Scientist: The target is DNA-directed RNA polymerase sigma-70 factor from Verrucomicrobiae, possibly just one domain of it.

Target sequence: MADEIRTRQTLLLRLRSPEDRDSWAEFTEIYTPLLYGYCQKRSISHADTADIVQDVMRSVSLAMANFEYDPARGKFKGWLFTAVRHAVGKHFRKSSRRPLSIAEISVLQAMDERVDTSHEEEWETDYQRQLLAWALEKIQPEFNPRIWQVFEATALLDKPPEEVASEFGMSKNAVAVAKSRVLQRLREKVTSVDAEQWEQDLTNNRNLSKSKAAD

Starting minibinder sequence: DELRRHLRRSARGLRRIARVAFGGGDPAEVERALNALARIHLREEARFLGVDLSDEEIEDILDEIDDDDD

Structure prediction before any mutation:
Amino acid sequence: MADEIRTRQTLLLRLRSPEDRDSWAEFTEIYTPLLYGYCQKRSISHADTADIVQDVMRSVSLAMANFEYDPARGKFKGWLFTAVRHAVGKHFRKSSRRPLSIAEISVLQAMDERVDTSHEEEWETDYQRQLLAWALEKIQPEFNPRIWQVFEATALLDKPPEEVASEFGMSKNAVAVAKSRVLQRLREKVTSVDAEQWEQDLTNNRNLSKSKAAD
Amino acid sequence: DELRRHLRRSARGLRRIARVAFGGGDPAEVERALNALARIHLREEARFLGVDLSDEEIEDILDEIDDDDD
Repeated sequence: MADEIRTRQTLLLRLRSPEDRDSWAEFTEIYTPLLYGYCQKRSISHADTADIVQDVMRSVSLAMANFEYDPARGKFKGWLFTAVRHAVGKHFRKSSRRPLSIAEISVLQAMDERVDTSHEEEWETDYQRQLLAWALEKIQPEFNPRIWQVFEATALLDKPPEEVASEFGMSKNAVAVAKSRVLQRLREKVTSVDAEQWEQDLTNNRNLSKSKAAD
Repeated sequence: DELRRHLRRSARGLRRIARVAFGGGDPAEVERALNALARIHLREEARFLGVDLSDEEIEDILDEIDDDDD
């Protein structure tokens, strides 16, 4: 059905339609803080950071419009890492009409080195932190505050279900159901952004993966 | 001990929800990502609580989570 097709389209696929302003606003909401954080960790000034982030967003827009990003060839978080590193290097090499400061030279030298495992791991961690934080914030209003507090107590604080059930005046089963519903929405929200569409039921066995793979 | 128990529980919870959210793919890569996420969480939580945690103490807490999973 058309509804099932629309629910399977990730945010990144929807960005191929430049007129989809809601999807672009959502993309910006997710990734602007990640990109700003990248630059701030490298002591890049606020003004330079704003220019760099704008350049990255332009690069994403062009890549999506021209079908230059192919999710089947690699993960978006890795592609975006390359894009922000390129934008930083471009900004400082081409835009300066004054001698670079020692700090600016240090940024460029760090970026000219081969990316080692620790830099890539840091980016991947920050990427996942941002996506997780965004997803939790977006799904929270879908639940009444009592259910959300039960989720926090059980899933985030790892309190025993019996303790949470007593505290909230609920059965243990109701606590488990509340936790499960929020976790299911969390997974759905995260996968709605990226990667899920390329898992494509993940199997050669179409019958087993159809609706059951939605786990 | 209460503080350490709180820190361990909150880090285990964060790893659990992150595993639900990101748990497809290579198991080794997932475990590294979950530990990196939990490490940052522990540093931030300790700072908020006004407690100094050394890198060694953070790793000890993470090892406790791994032992409990066995």

All structures and binding outcomes here are computed by a model rather than measured.

What happens in the first round, with the binder's Arg9 to His and Ala36 to Tyr?

Colleague: The design is predicted to bind much more weakly. Originally, Arg9 in the binder's first helix rests against the target's Asp158, and Ala36 in its second helix against the target's Thr125. The variant has no reliable placement, so its contacts are unknown. Histidine is shorter and mostly uncharged, and tyrosine may crowd Thr125, but either replacement could be responsible.

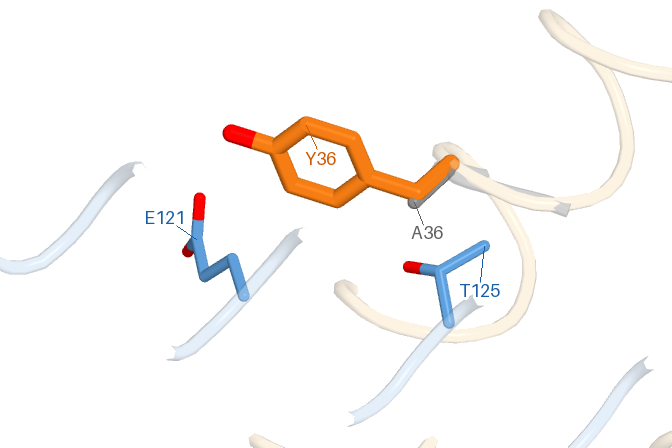
Ala36 to Tyr, overlaid on the earlier pose near target Glu121 and Thr125, with the old side chain gray, the new one orange and target residues blue. These views use one predicted model apiece and draw its polar contacts as dashes; only those that persist from model to model count as bonds in the text.

Scientist: What about Ala21 to Phe together with Glu44 to Asp?

Colleague: Predicted affinity decreases sharply. In the parent sequence, Ala21 in the first helix nestles against the target's Leu186 and Val190, while Glu44 in the second forms a salt bridge with the target's Arg129. The model cannot settle on a pose for the variant. A ring may not fit where a methyl group sits, though this round cannot separate the replacements.

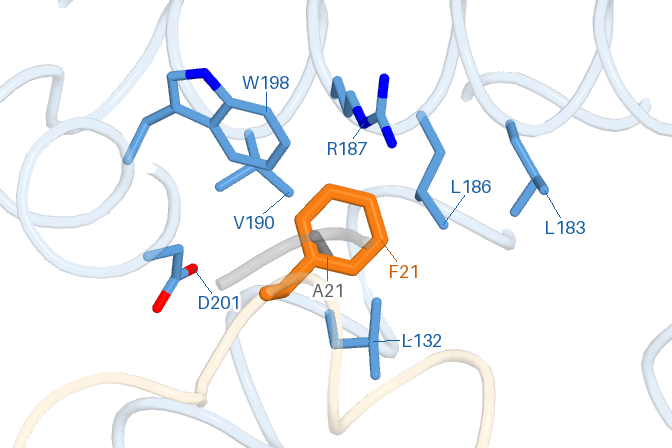
Ala21 to Phe, with target residues including Leu186 and Val190.

Scientist: And Arg9 to Leu alone?

Colleague: It is predicted to bind more weakly. Arg9 lies against the target's Asp158, and with leucine the complex becomes too uncertain to read. A long, positive side chain probably suits that acidic loop better than a hydrocarbon does.

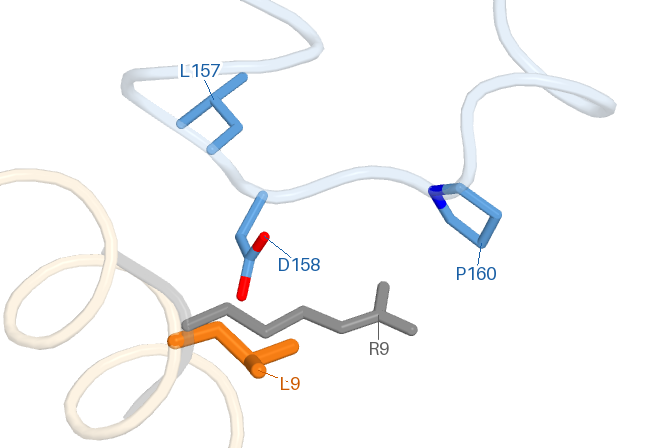
Arg9 to Leu beside target Leu157, Asp158 and Pro160.

Scientist: How does Glu44 to Asp fare by itself?

Colleague: Predicted affinity is essentially unchanged, and the parent sequence stays. The shorter acid still pairs with the target's Arg129, although the binder's Ala36 loses contact with the target's Thr125. Either acid seems to serve, which points to Phe21 as the likelier problem in the earlier pair.

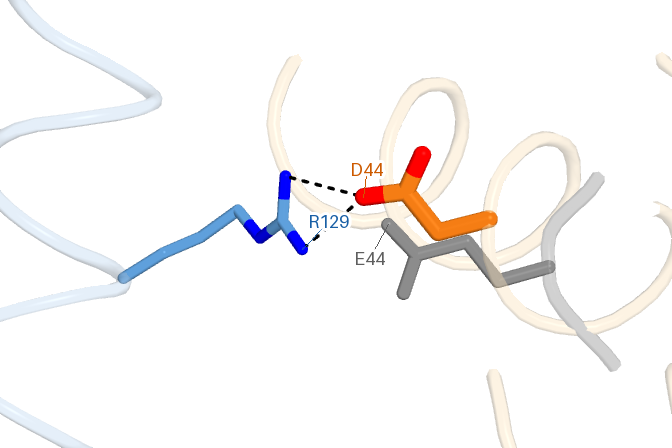
Glu44 to Asp beside target Arg129.

Scientist: What does Ala21 to Ser do?

Colleague: Predicted affinity decreases steeply. Alanine's methyl group meets the target's Leu186 and Val190, whereas the serine variant has no dependable pose. A hydroxyl there would probably give up water without finding a hydrogen-bond partner. Taken with the phenylalanine result, this suggests the position needs something both small and nonpolar.

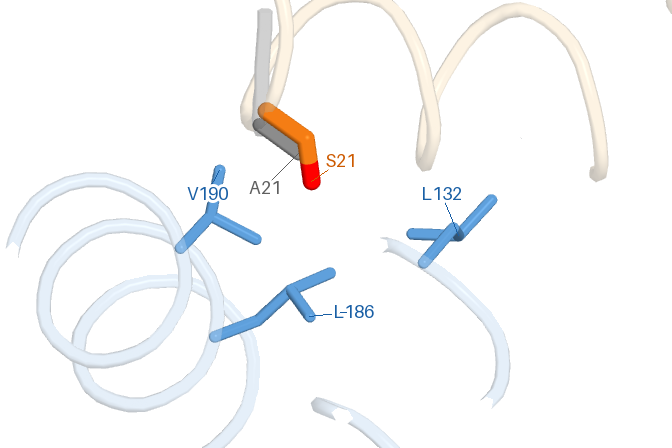
Ala21 to Ser, overlaid on the earlier pose near target Leu132, Leu186 and Val190.

Scientist: Suppose we combine Ile17 to Val and Phe22 to Met?

Colleague: That design is predicted to bind far more weakly. Both positions are in the first helix. Ile17 fits against the target's Phe151, Ala155, Leu156 and Leu183, and Phe22 against its Gln128, Leu131, Leu132 and Val190. The variant cannot be placed with confidence. Valine removes a carbon and methionine trades a flat ring for a flexible chain, so either could loosen this hydrophobic packing.

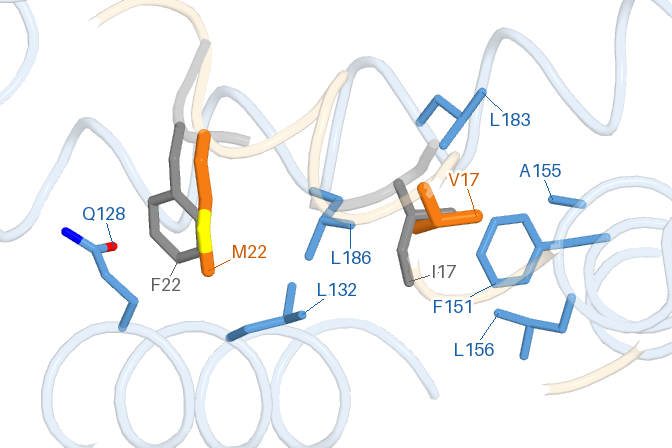
Ile17 to Val and Phe22 to Met, with target residues including Leu132, Phe151, Leu156 and Leu183.

Scientist: And Phe22 to Glu?

Colleague: There is a large decrease in predicted affinity, and no clear bound arrangement emerges. Phenylalanine covers the target's Leu131, Leu132 and Val190. Putting a carboxylate on that greasy surface would likely sacrifice the packing and add the cost of burying a charge.

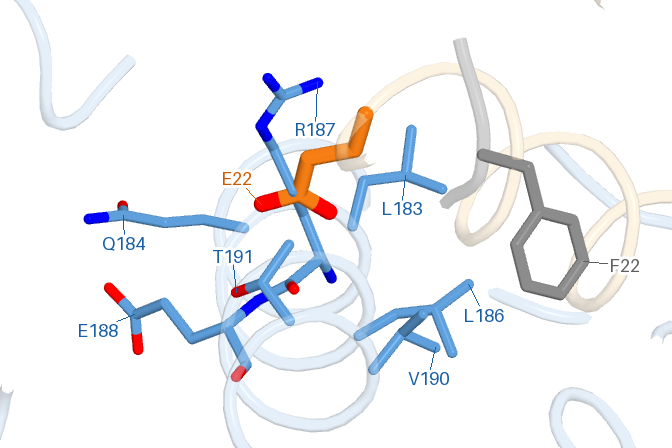
Phe22 to Glu, overlaid on the earlier pose, with target residues including Leu186, Arg187 and Val190.

Scientist: What comes of Arg12 to Glu?

Colleague: The variant is predicted to bind more weakly. Arg12, in the first helix, forms a salt bridge with the target's Asp158. The new pose is uncertain, but reversing the charge plausibly turns that attraction into repulsion.

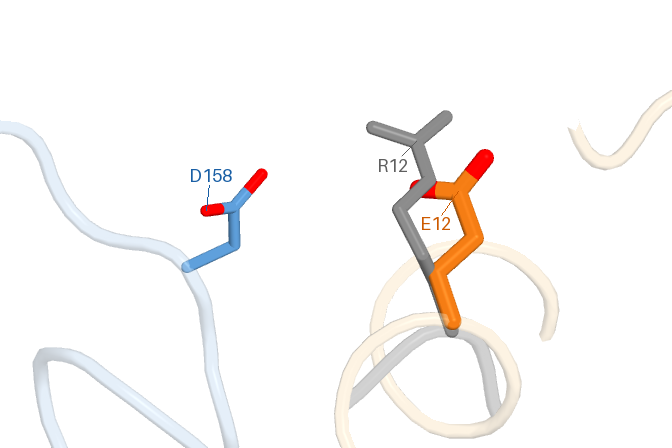
Arg12 to Glu beside target Asp158.

Scientist: How about Leu37 to Thr?

Colleague: Predicted affinity decreases greatly. Leu37, in the second helix, leans on the target's Arg129, whose long stem offers a nonpolar surface. The model finds no trustworthy pose with threonine. Being shorter, more polar and less suited to a helix, it may fail to supply that packing.

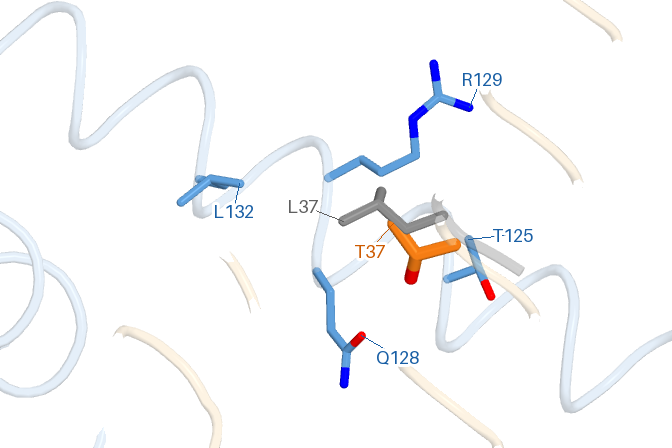
Leu37 to Thr near target Thr125, Gln128, Arg129 and Leu132.

Scientist: What does Ile40 to Val give?

Colleague: It is predicted to bind much more tightly and becomes the parent sequence. This second-helix position touches the target's Thr125 and Arg129 both before and after, so the contacts don't explain the gain. Perhaps a slightly smaller side chain lets the helix seat more comfortably while still filling the space.

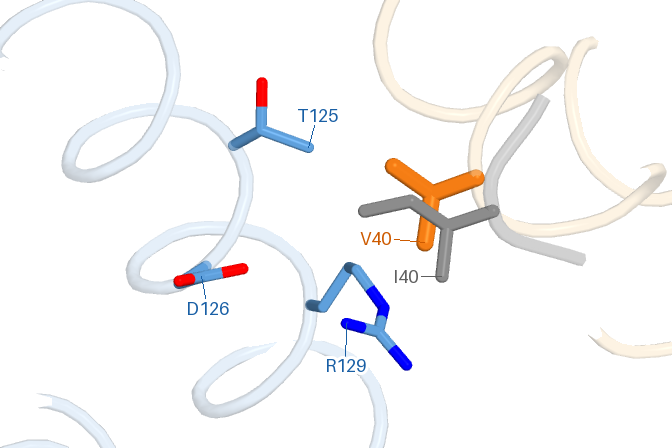
Ile40 to Val near target Thr125, Asp126 and Arg129.

Scientist: With Val40 in place, what about Arg12 to Lys and Val20 to Gln?

Colleague: Predicted affinity decreases substantially. Arg12 pairs with the target's Asp158, but lysine holds no lasting contact despite its matching charge. In the first helix, Val20 touches the target's Leu183 and hydrogen-bonds through the backbone to its Arg187, and glutamine keeps only the Leu183 contact. The binder also shifts, and its Ile17 leaves the target's Leu132. Either replacement could start that movement.

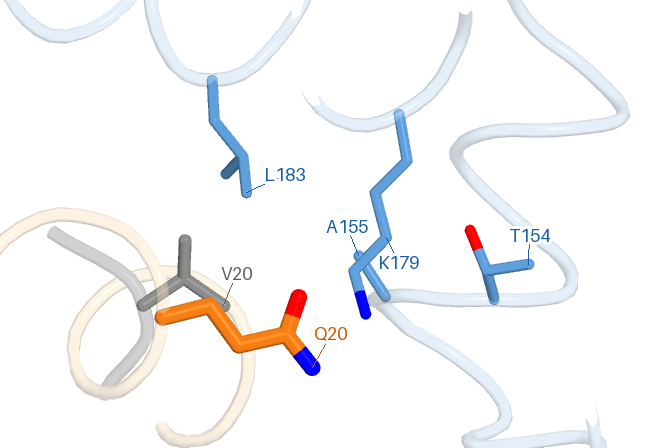
Val20 to Gln, with the old binder overlaid on the new pose, near target Thr154, Ala155, Lys179 and Leu183.

Scientist: And Leu14 to Ile?

Colleague: Predicted affinity increases, so Ile14 is carried forward. Leu14, in the first helix, only grazes the target's Leu132 and Leu156. Isoleucine makes no persistent target contact, and the binder's Ile17 loses touch with the target's Ala155. These contacts don't account for the improvement, which may come from packing within the binder.

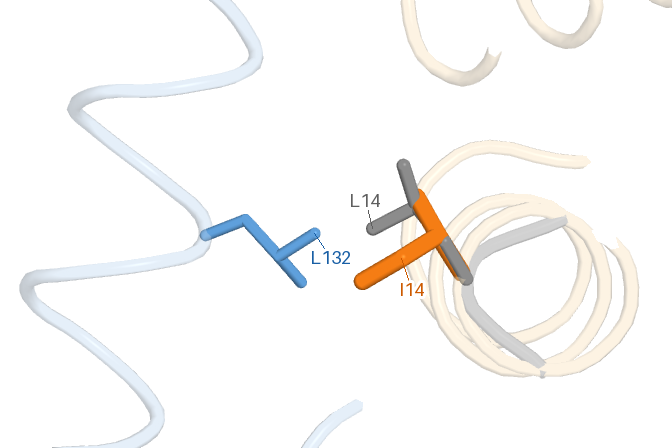
Leu14 to Ile near target Leu132.

Scientist: What happens with Gly23 to Glu?

Colleague: The design is predicted to bind far more weakly. Gly23, in the loop after the first helix, just brushes the target's Arg187. Glutamate lies against that arginine and forms a salt bridge, but the pose shifts. The binder's Arg16 loses its hydrogen bonds to the backbone of the target's Thr154 and Ala155, along with its packing against Ala155. The loop may need glycine's backbone freedom, and the new salt bridge apparently cannot repay those losses.

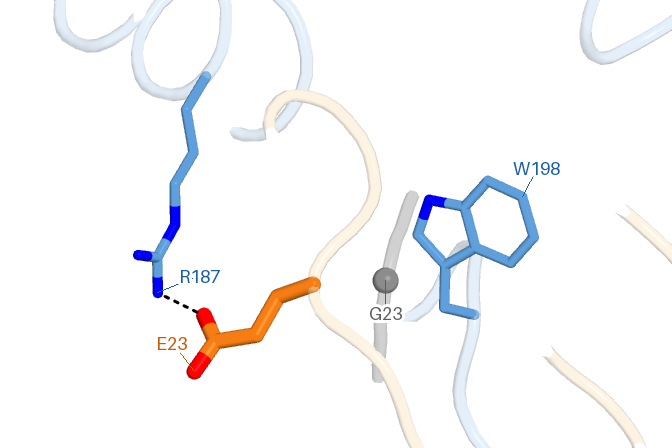
Gly23 to Glu near target Arg187 and Trp198.

Scientist: And Val20 to Asn with Gly23 to Arg?

Colleague: Predicted affinity decreases sharply, with the binder's placement left unresolved. Asparagine puts a polar group where valine meets the target's Leu183. Arginine removes the loop glycine and brings a positive charge near the target's Arg187. Either could hurt, though poor results with both charges at position 23 fit a need for glycine.

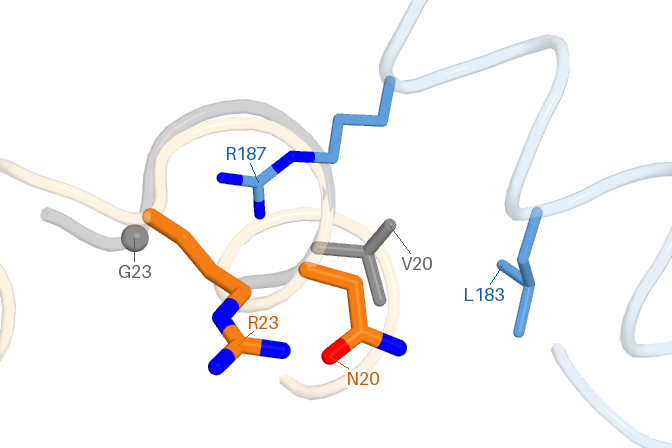
Val20 to Asn and Gly23 to Arg, overlaid on the earlier pose near target Leu183 and Arg187.

Scientist: How do Gly24 to Asp and Ala33 to Arg fare?

Colleague: Together they are predicted to bind more tightly, and both join the parent sequence. Gly24 in the loop has no regular target partner, whereas aspartate forms a salt bridge with the target's Arg187. Ala33 in the second helix only skims the target's Gln128, whereas arginine pairs with its Glu124, despite coming near its positive Lys77.

The binder's Arg32 also gains a salt bridge with the target's Glu121. The binder's Ile17 trades the target's Leu183 for Leu186, which Ala21 no longer touches. Better charge matching is a plausible explanation, but neither replacement can be credited alone.

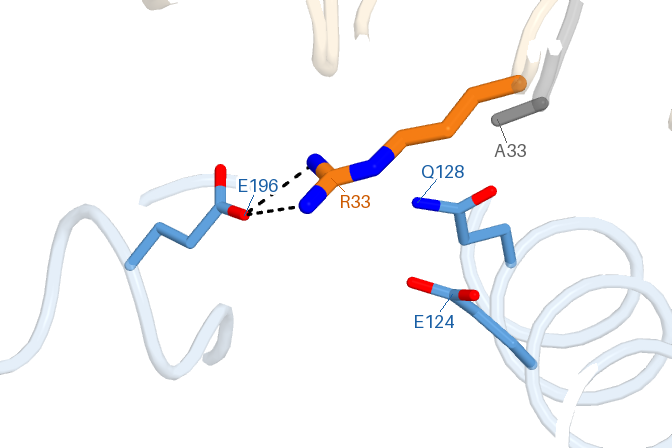
Ala33 to Arg near target Glu124, Gln128 and Glu196.

Scientist: What about Val20 to Tyr and Ala36 to Thr?

Colleague: Predicted affinity decreases by a wide margin. Tyrosine keeps valine's contacts with the target's Leu183 and Arg187, including the backbone hydrogen bond, and adds the target's Gln184. Threonine, like alanine, scarcely reaches the target's Thr125. However, the binder's Arg33 loses its salt bridge to the target's Glu124, and its Leu37 leaves the target's Gln128. Extra bulk at either position may unsettle the second helix's fit.

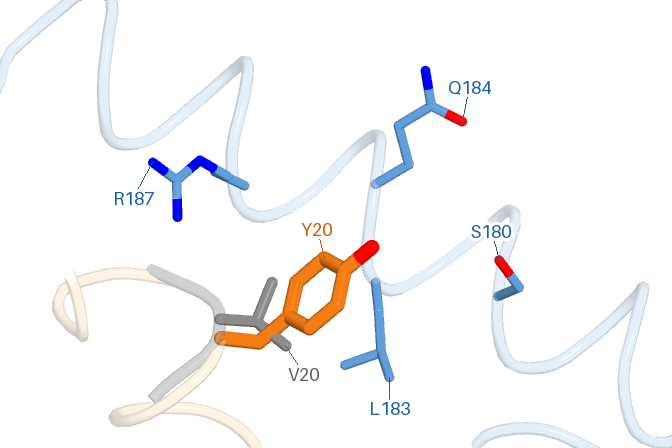
Val20 to Tyr near target Ser180, Leu183, Gln184 and Arg187.

Scientist: And Phe22 to Tyr with Val40 to Gly?

Colleague: This pair is predicted to bind more weakly. Tyrosine adds a hydrogen bond to the backbone of the target's Gln128 and keeps the other contacts except Leu131. Glycine gives up valine's packing against the target's Thr125 and hardly reaches its Arg129. The binder's Ile17 regains the target's Leu183, while its Arg33 settles against the target's Gln128 and loses the Glu124 salt bridge. Glycine may leave a gap and destabilize the helix, but tyrosine could contribute too.

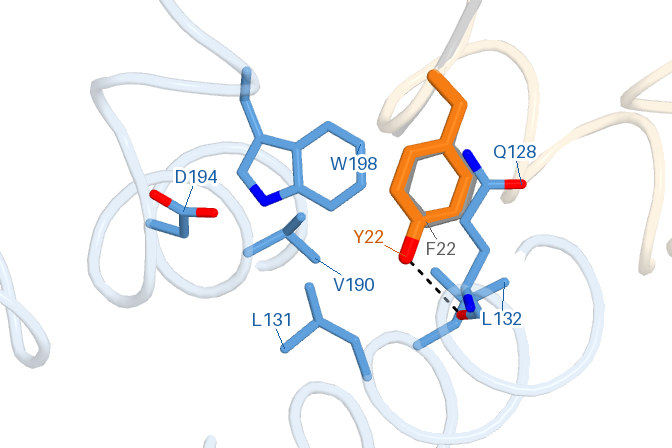
Phe22 to Tyr, with target residues including Gln128, Leu131, Leu132 and Val190.

Scientist: What does Phe48 to Arg do?

Colleague: Predicted affinity stays about the same, and the replacement is not kept. Neither side chain at this second-helix position makes sustained contact with the target, which probably explains why such different chemistry matters so little.

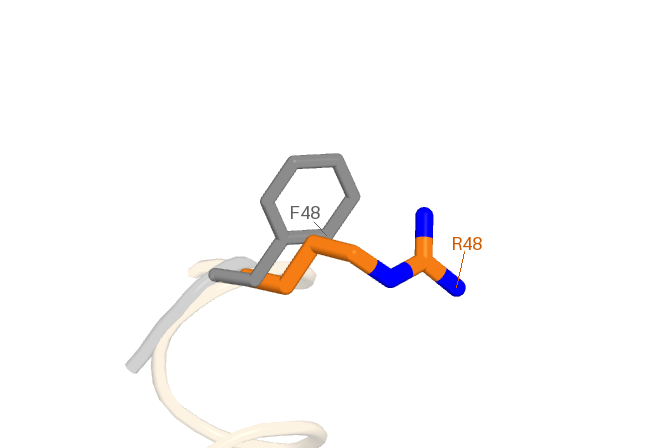
Phe48 to Arg, with no target residue close enough to be drawn.

Scientist: Which design comes out best overall?

Colleague: The one combining Ile40 to Val, Leu14 to Ile, Gly24 to Asp and Ala33 to Arg. It is predicted to bind much more tightly than the starting design, with a confidently modelled interface.

Final sequence: DELRRHLRRSARGIRRIARVAFGDGDPAEVERRLNALARVHLREEARFLGVDLSDEEIEDILDEIDDDDD

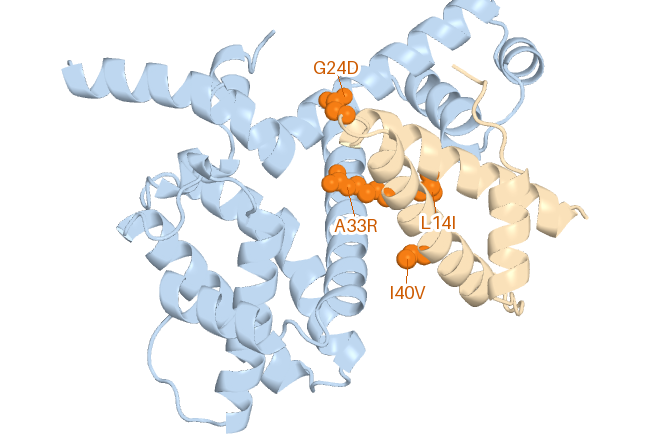
The whole final complex, with the target pale blue, the binder pale orange and side chains that differ from the start as orange spheres.

Scientist: So what does this target want from a binder?

Colleague: The predictions favor a closely fitted hydrophobic center. The binder's Ile17, Val20, Ala21 and Phe22 cover a target surface including Leu131, Leu132, Phe151, Leu156, Leu183, Leu186 and Val190. Position 21 seems to need a small nonpolar side chain and position 22 a large one, while the evidence at 17 and 20 comes only from paired replacements. Against the target's Thr125 and Arg129, leucine is favored at binder position 37 and valine at 40. Isoleucine is preferred at 14, probably for indirect reasons.

Around that center, the predictions favor complementary charges. Binder arginines at 9, 12 and 16 face the target's Asp158, and those at 32 and 33 meet its Glu121 and Glu124. Asp24 pairs with the target's Arg187, and either acid at 44 with its Arg129.

They argue against polar groups at 21 and 37, an acid at 12 or 22, losing Arg9 or Gly23, and probably added bulk at 21. A new salt bridge or hydrogen bond is not enough for higher predicted affinity when established contacts are lost along the way.